Researcher: The starting design is a nanobody against the putative integrase of prophage CP-933C from Xenorhabdus bovienii.

Target: MAAELNKLSDKKLKALHGKERNVIEFFADGAGLSAKASKVGGISWVFTYRLDGKKLNRLTIGRYPDMPLKQARETRDKCRNWLSSGKDPKLQFNLAMQESLKPVTVKDSIEYWVMYSIR

Starting nanobody: QVQLQESGGGLVQAGGSLRLSCAASGSALSNYAFGWYRQAPGKEREFVAGIIFGELTFYADSVKGRFTISRDNDTVYLQMNSLKPEDTAVYYCAAIDVQEILGGDSFAYWGQGTQVTVSS

Computed backbone of the complex, before any changes:
Amino acid sequence: MAAELNKLSDKKLKALHGKERNVIEFFADGAGLSAKASKVGGISWVFTYRLDGKKLNRLTIGRYPDMPLKQARETRDKCRNWLSSGKDPKLQFNLAMQESLKPVTVKDSIEYWVMYSIR
Amino acid sequence: QVQLQESGGGLVQAGGSLRLSCAASGSALSNYAFGWYRQAPGKEREFVAGIIFGELTFYADSVKGRFTISRDNDTVYLQMNSLKPEDTAVYYCAAIDVQEILGGDSFAYWGQGTQVTVSS
Repeated sequence: MAAELNKLSDKKLKALHGKERNVIEFFADGAGLSAKASKVGGISWVFTYRLDGKKLNRLTIGRYPDMPLKQARETRDKCRNWLSSGKDPKLQFNLAMQESLKPVTVKDSIEYWVMYSIR
Repeated sequence: QVQLQESGGGLVQAGGSLRLSCAASGSALSNYAFGWYRQAPGKEREFVAGIIFGELTFYADSVKGRFTISRDNDTVYLQMNSLKPEDTAVYYCAAIDVQEILGGDSFAYWGQGTQVTVSS
């Protein structure tokens, strides 16, 4: 179990990306994260999990290379933190998206700019 | 930086259909979640539908079963069927980087809106 964590590398992903194959292949990174390589060489990040020991769930969480391996792992870890608290990652992404997509007022935009500009 | 432009709005009879499009431009758009919101005169802007990771979708109860959000590359669609006069509103496309969602500090990009008018 522990020996199966963080098995992917940037070198391996580079070799997989853009490479045609006869079948879709999954390459595990560990802790539920896999790289799904399409027949035409596209790479998507897939998180596989069970909620309450029930049906297997599979969630696409991004695409390589726009989402690099480090980001894919951080997203997986966030999903696993939700799972450890009994929360379904699919529902948590929905809630987080709706909160993040609230309209931004002119005042809110100025405060956001100031916050990030002083860093 | 993301720019969004909606199209496909118009006048339609109740029971009819429309398809809205949101053309997105910018870098690394595969990392963005997209949503549709609407605002009727005198009302607050309300969530309609969202799509994360290109395929995980969510809908407001008032449109579930009638509307379908989808994404093809950098274009997000809202297929609206069985339209009702209550669906009359300006429809806005919105985008946010998924990593900003996860980080808790978020800033959404908005389009200019497209008018949908449903006559009885």

How does it sit?

Modeller: All structures and binding effects here are computed predictions, not measurements. Numbering is sequential along each chain, without an antibody scheme.

The binder's CDR2 loop gathers Ile52, Phe53 and Phe58 around target Phe93. CDR1 hydrogen-bonds to target Asp66, CDR3 reaches the target's helical Thr75, Lys78 and Trp82, and the framework covers target Met97 and Leu101.

Researcher: What do F53L and F107L do?

Modeller: They bring a large predicted loss. Binder Phe53 originally rests against target Thr60, Ile61, Gly62 and Phe93, and CDR3's Phe107 against target Val104. Leucine offers less surface than these rings, but the mutant has no reliable pose to show which replacement matters.

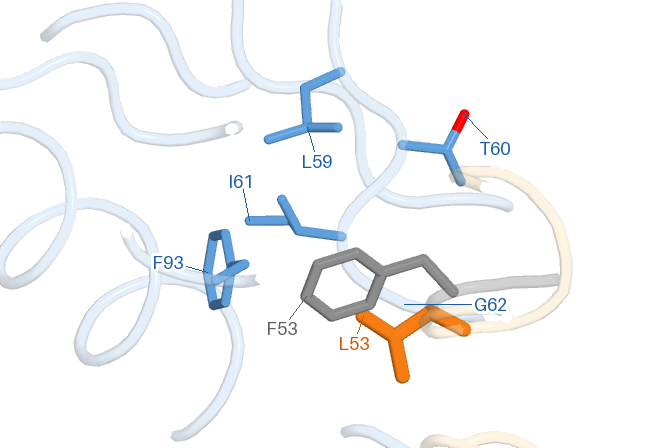
F53L overlaid on the earlier pose near target Ile61 and Phe93, with the old side chain gray, the new orange and target residues blue. Throughout, dashed lines are the polar contacts of just the one model drawn; the text follows the consensus of the predictions, so the two can differ.

Researcher: And G50E with F58L, in CDR2?

Modeller: This mutant comes out far behind in the prediction, and its placement is uncertain. Binder Gly50 grazes target Met97, where a charge may be unwelcome, and leucine may not reproduce Phe58's packing against target Phe93 and Asn94.

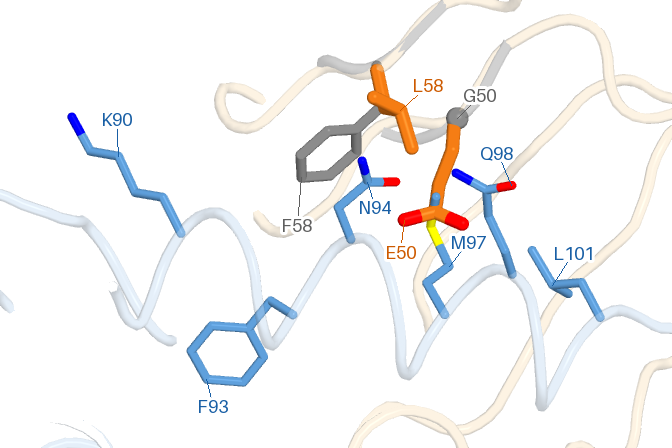
G50E and F58L overlaid on the earlier pose near target Phe93, Asn94 and Met97.

Researcher: What about L102G and F107G, in CDR3?

Modeller: The prediction is essentially unchanged, so the start remains the current lead. Binder position 102 gives up target Thr75, Lys78, Trp82 and Phe93, and 107 releases target Val104. Both side chains seem dispensable, although a new contact between binder Ala94 and target Leu101 may compensate.

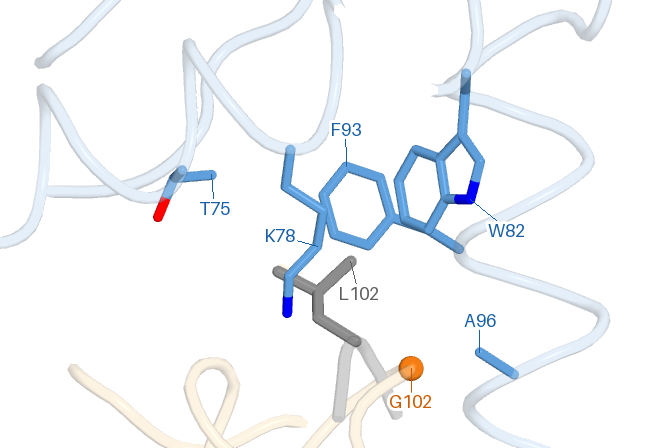
L102G beside target Lys78, Trp82 and Phe93.

Researcher: F53I with S106Y?

Modeller: The pair is predicted to destabilize the complex. It removes binder Phe53's ring and the CDR3 serine that hydrogen-bonds to target Ser100. Either could matter, and the new contacts are unresolved.

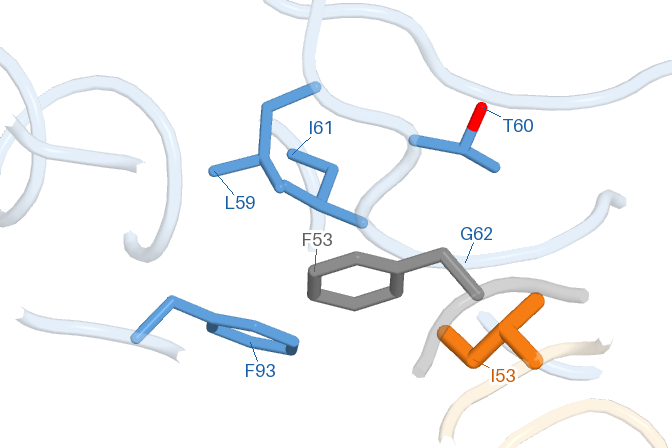
F53I beside target Thr60, Ile61 and Phe93.

Researcher: How do F53G and L102R fare?

Modeller: The modelled interface deteriorates sharply, leaving no dependable pose. Glycine presumably leaves binder Phe53's space empty, while arginine may bring positive charge near target Lys78.

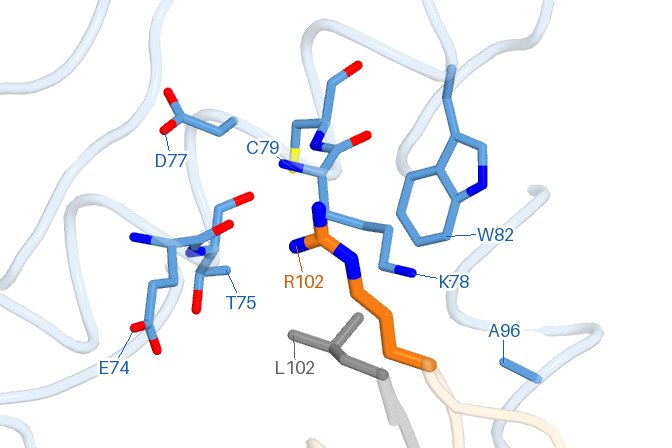
L102R overlaid on the earlier pose near target Lys78 and Trp82.

Researcher: L56V with F107L?

Modeller: This is expected to be a much weaker binder. CDR2's Leu56 lies against target Leu59 and Lys90, which valine may be too short to reach. The binder's ring against target Val104 also goes, and no clear pose emerges.

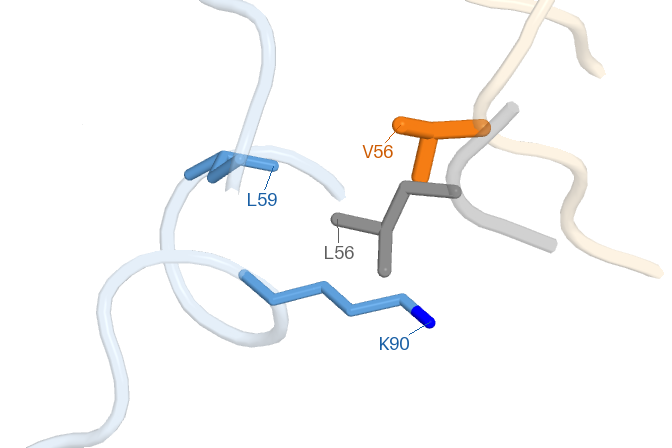
L56V beside target Leu59 and Lys90.

Researcher: G54I with I101L?

Modeller: The modelled interface improves, making this the current lead. Where glycine had no stable contact, CDR2's Ile54 meets target strand residues Thr60, Gly62 and Arg63. CDR3 position 101 keeps target Ala96 and Met97. The added packing plausibly outweighs lost hydrogen bonds to target Asp66 and Thr60, though neither replacement is isolated.

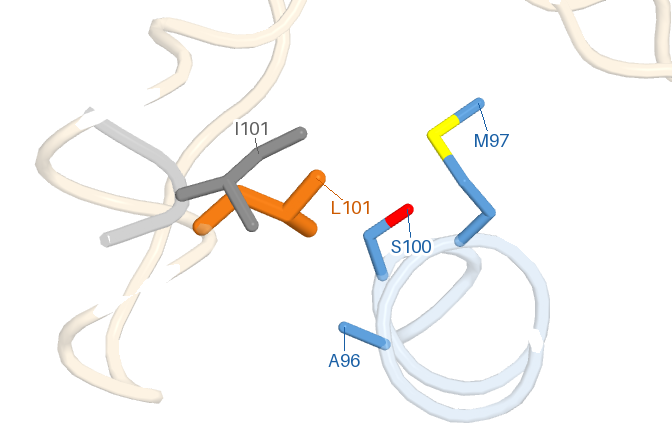
I101L beside target Ala96 and Met97.

Researcher: What happens with I51T, F58R and L102R?

Modeller: A large predicted loss follows. In the current lead, binder Ile51 skims target Met97, while Phe58 and Leu102 both touch target Phe93. Arginines may suit that nonpolar surface poorly, but their placement is unknown.

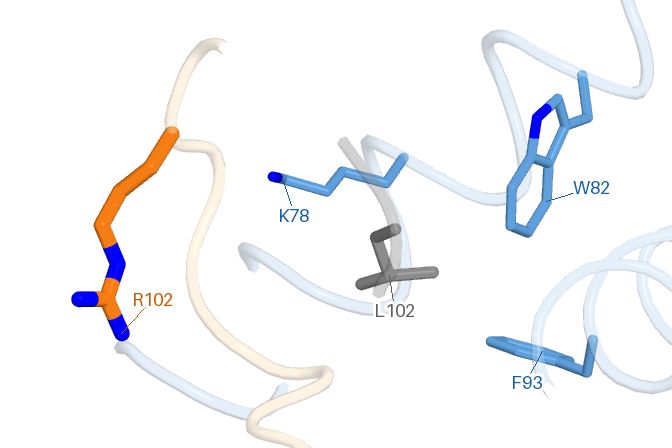
L102R overlaid on the earlier pose near target Lys78, Trp82 and Phe93.

Researcher: And I52V with I96A?

Modeller: It comes out behind in the prediction. Binder Val52 keeps target Phe93 and adds Met97, but shortening CDR3's Ile96 removes its own contact with that methionine. The pose shifts, with CDR1 gaining contacts at target Asp66 as framework Tyr37 loses its hydrogen bond to target Met97's backbone.

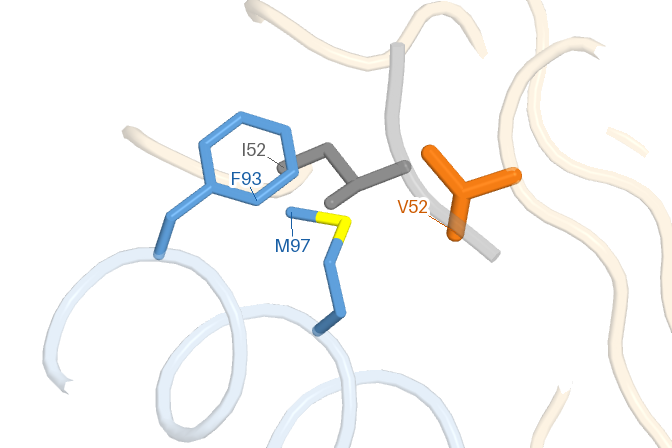
I52V beside target Phe93 and Met97.

Researcher: F53I, L102Q and F107E together?

Modeller: They are predicted to destabilize the complex greatly, with no trustworthy pose. Binder Phe107 has no persistent contact in the current lead, so disturbed packing of Phe53 and Leu102 around target Phe93 seems the likelier cause.

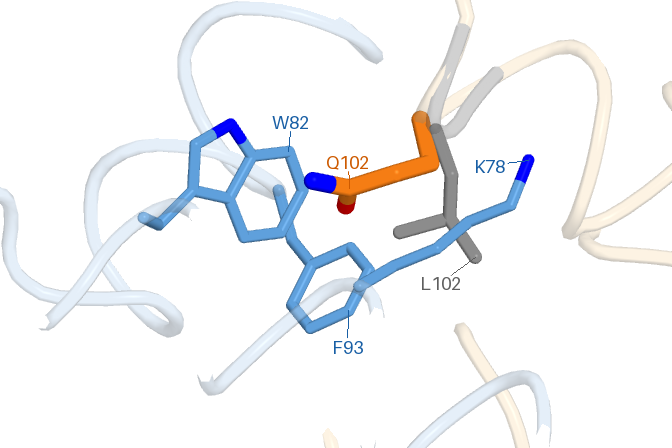
L102Q overlaid on the earlier pose near target Lys78, Trp82 and Phe93.

Researcher: What about A33R and L102Y?

Modeller: The mutant falls far behind in the prediction and cannot be placed reliably. CDR1's small Ala33 sits against target Met97, so arginine may crowd it. Tyrosine also adds bulk near target Lys78 and Trp82.

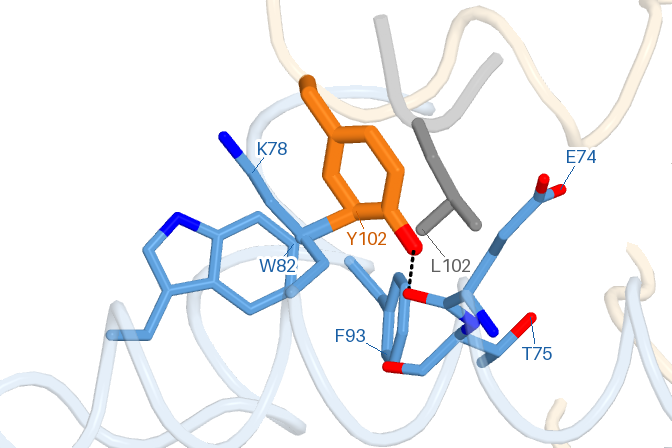
L102Y beside target Lys78, Trp82 and Phe93.

Researcher: And I52V with E100R?

Modeller: This is a predicted gain and becomes the current lead. Binder Val52 again spans target Phe93 and Met97. Binder Leu101 trades target Met97 for Phe93, and binder Gln99 gains a hydrogen bond to target Lys78. CDR3 position 100 has no lasting contact before or after, so contacts don't explain its role. Valine's presence here suggests I96A drove the earlier loss.

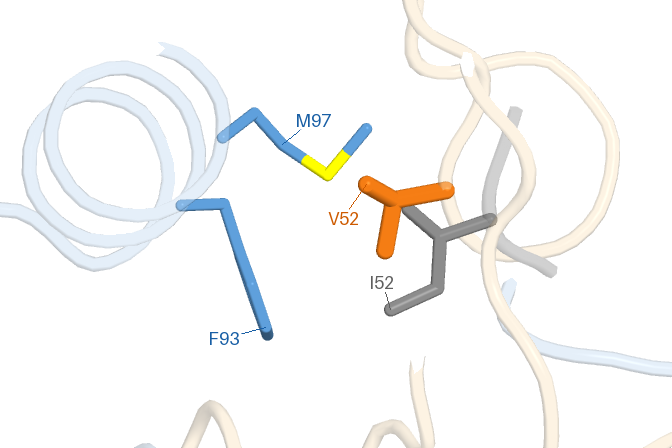
I52V beside target Phe93 and Met97.

Researcher: F107W with A108L?

Modeller: The modelled interface deteriorates. CDR3's Ala108 nestles against target Leu101 and pairs its backbone with target Lys102 and Val104. Leucine loses all of this, and binder Trp107 loses phenylalanine's contact with target Lys102. The added bulk probably holds the backbones apart.

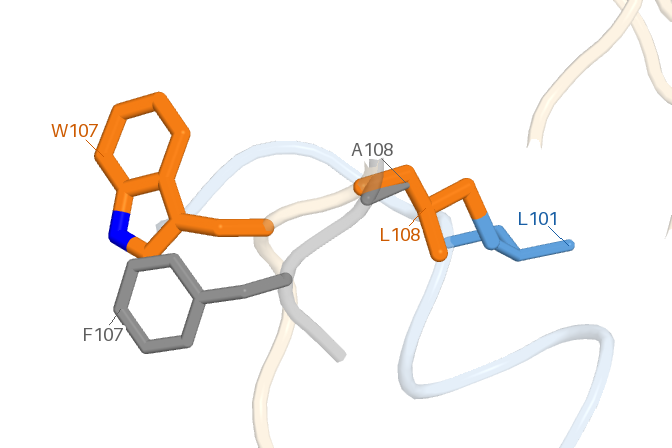
F107W and A108L near target Leu101, with the old binder overlaid on the new pose.

Researcher: How do F34M, L102E and F107L fare?

Modeller: They are predicted to stabilize the complex, and all enter the current lead. CDR1 position 34 still only brushes target Met97, and binder Leu107 keeps target Lys102. Binder Glu102 exchanges leucine's packing for glancing contact with target Lys78, Trp82 and Ala96, though its charge may complement the lysine. Binder Asn31 and Gln99 gain packing against target Gln71 and Glu74, respectively. No single replacement can take the credit.

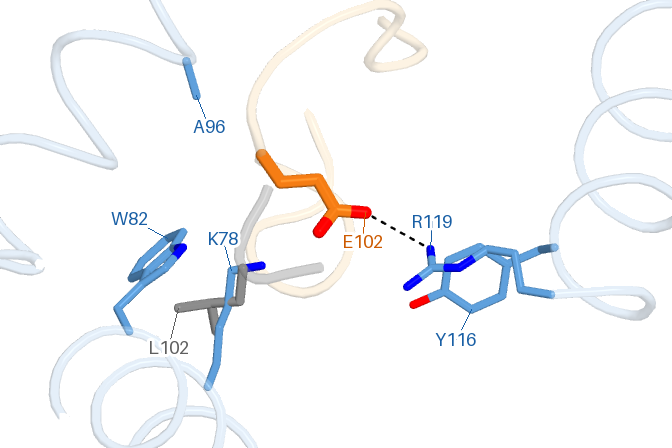
L102E near target Lys78, Trp82 and Ala96, with the old binder overlaid on the new pose.

Researcher: G103S and D105S, in CDR3?

Modeller: The prediction stays about level, and the current lead stands. Binder Ser103 gains a hydrogen bond to target Glu99, while Ser105 loses aspartate's contact with target Lys102. The effects may cancel.

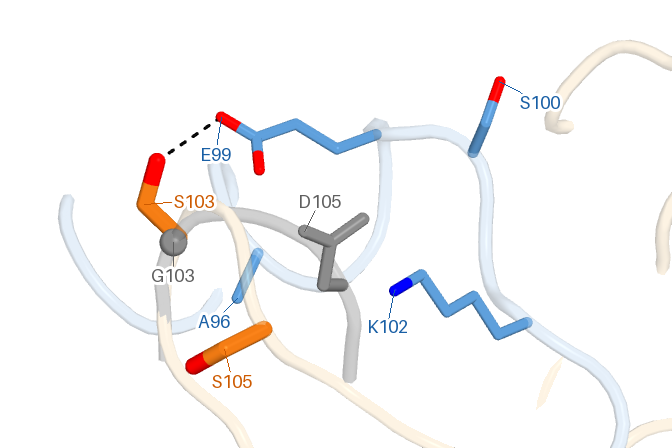
G103S and D105S beside target Glu99 and Lys102.

Researcher: F58W with D105G?

Modeller: A much weaker binder is expected. Binder Trp58 retains target Phe93 and Asn94, but binder Val52 loses target Met97 and Leu56 loses target Phe93, so the larger ring may displace its neighbours. Glycine also removes a negative charge beside target Lys102.

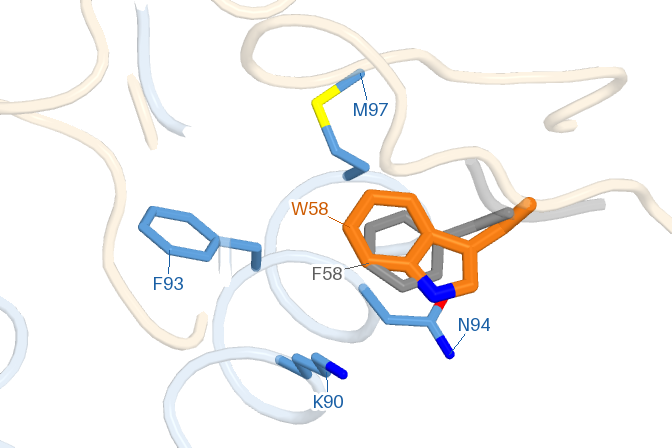
F58W beside target Phe93, Asn94 and Met97.

Researcher: Which design is best overall?

Modeller: The one carrying F34M, I52V, G54I, E100R, I101L, L102E and F107L. It comes out far ahead of the start in the prediction, with a confidently modelled interface.

Its sequence: QVQLQESGGGLVQAGGSLRLSCAASGSALSNYAMGWYRQAPGKEREFVAGIVFIELTFYADSVKGRFTISRDNDTVYLQMNSLKPEDTAVYYCAAIDVQRLEGGDSLAYWGQGTQVTVSS

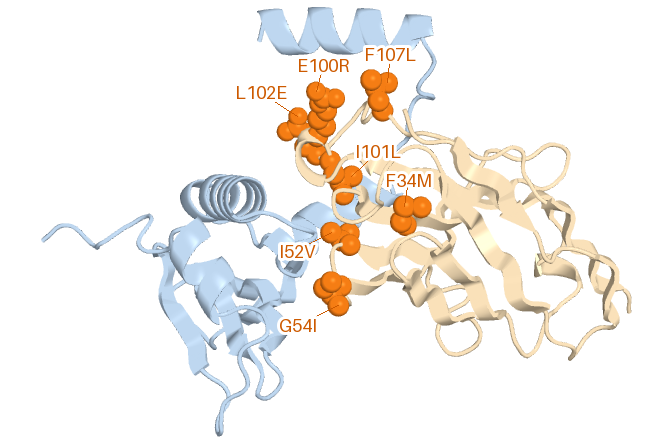
The final complex, with the target pale blue, the binder pale orange and replaced side chains as orange spheres.

Researcher: What does this target want from a binder?

Modeller: The predictions favor nonpolar cover over target Phe93 and Met97, from the binder's phenylalanines at 53 and 58 and aliphatic side chains at 52, 56, 96 and 101. Binder Ile54 extends that cover onto the target's strand, while framework Tyr37 and Trp110 cover target Leu101. They also favor a small residue at binder 108, whose backbone pairs with target Lys102 and Val104.

Binder positions 102 and 107 appear more flexible, accepting glutamate and leucine in the final setting. Because replacements always come in groups, the cautions are inferences: avoid replacing binder Phe53 or Phe58, shortening Leu56 or Ile96, adding bulk at 33 or 108, or putting charge against the target's Phe93 and Met97 patch.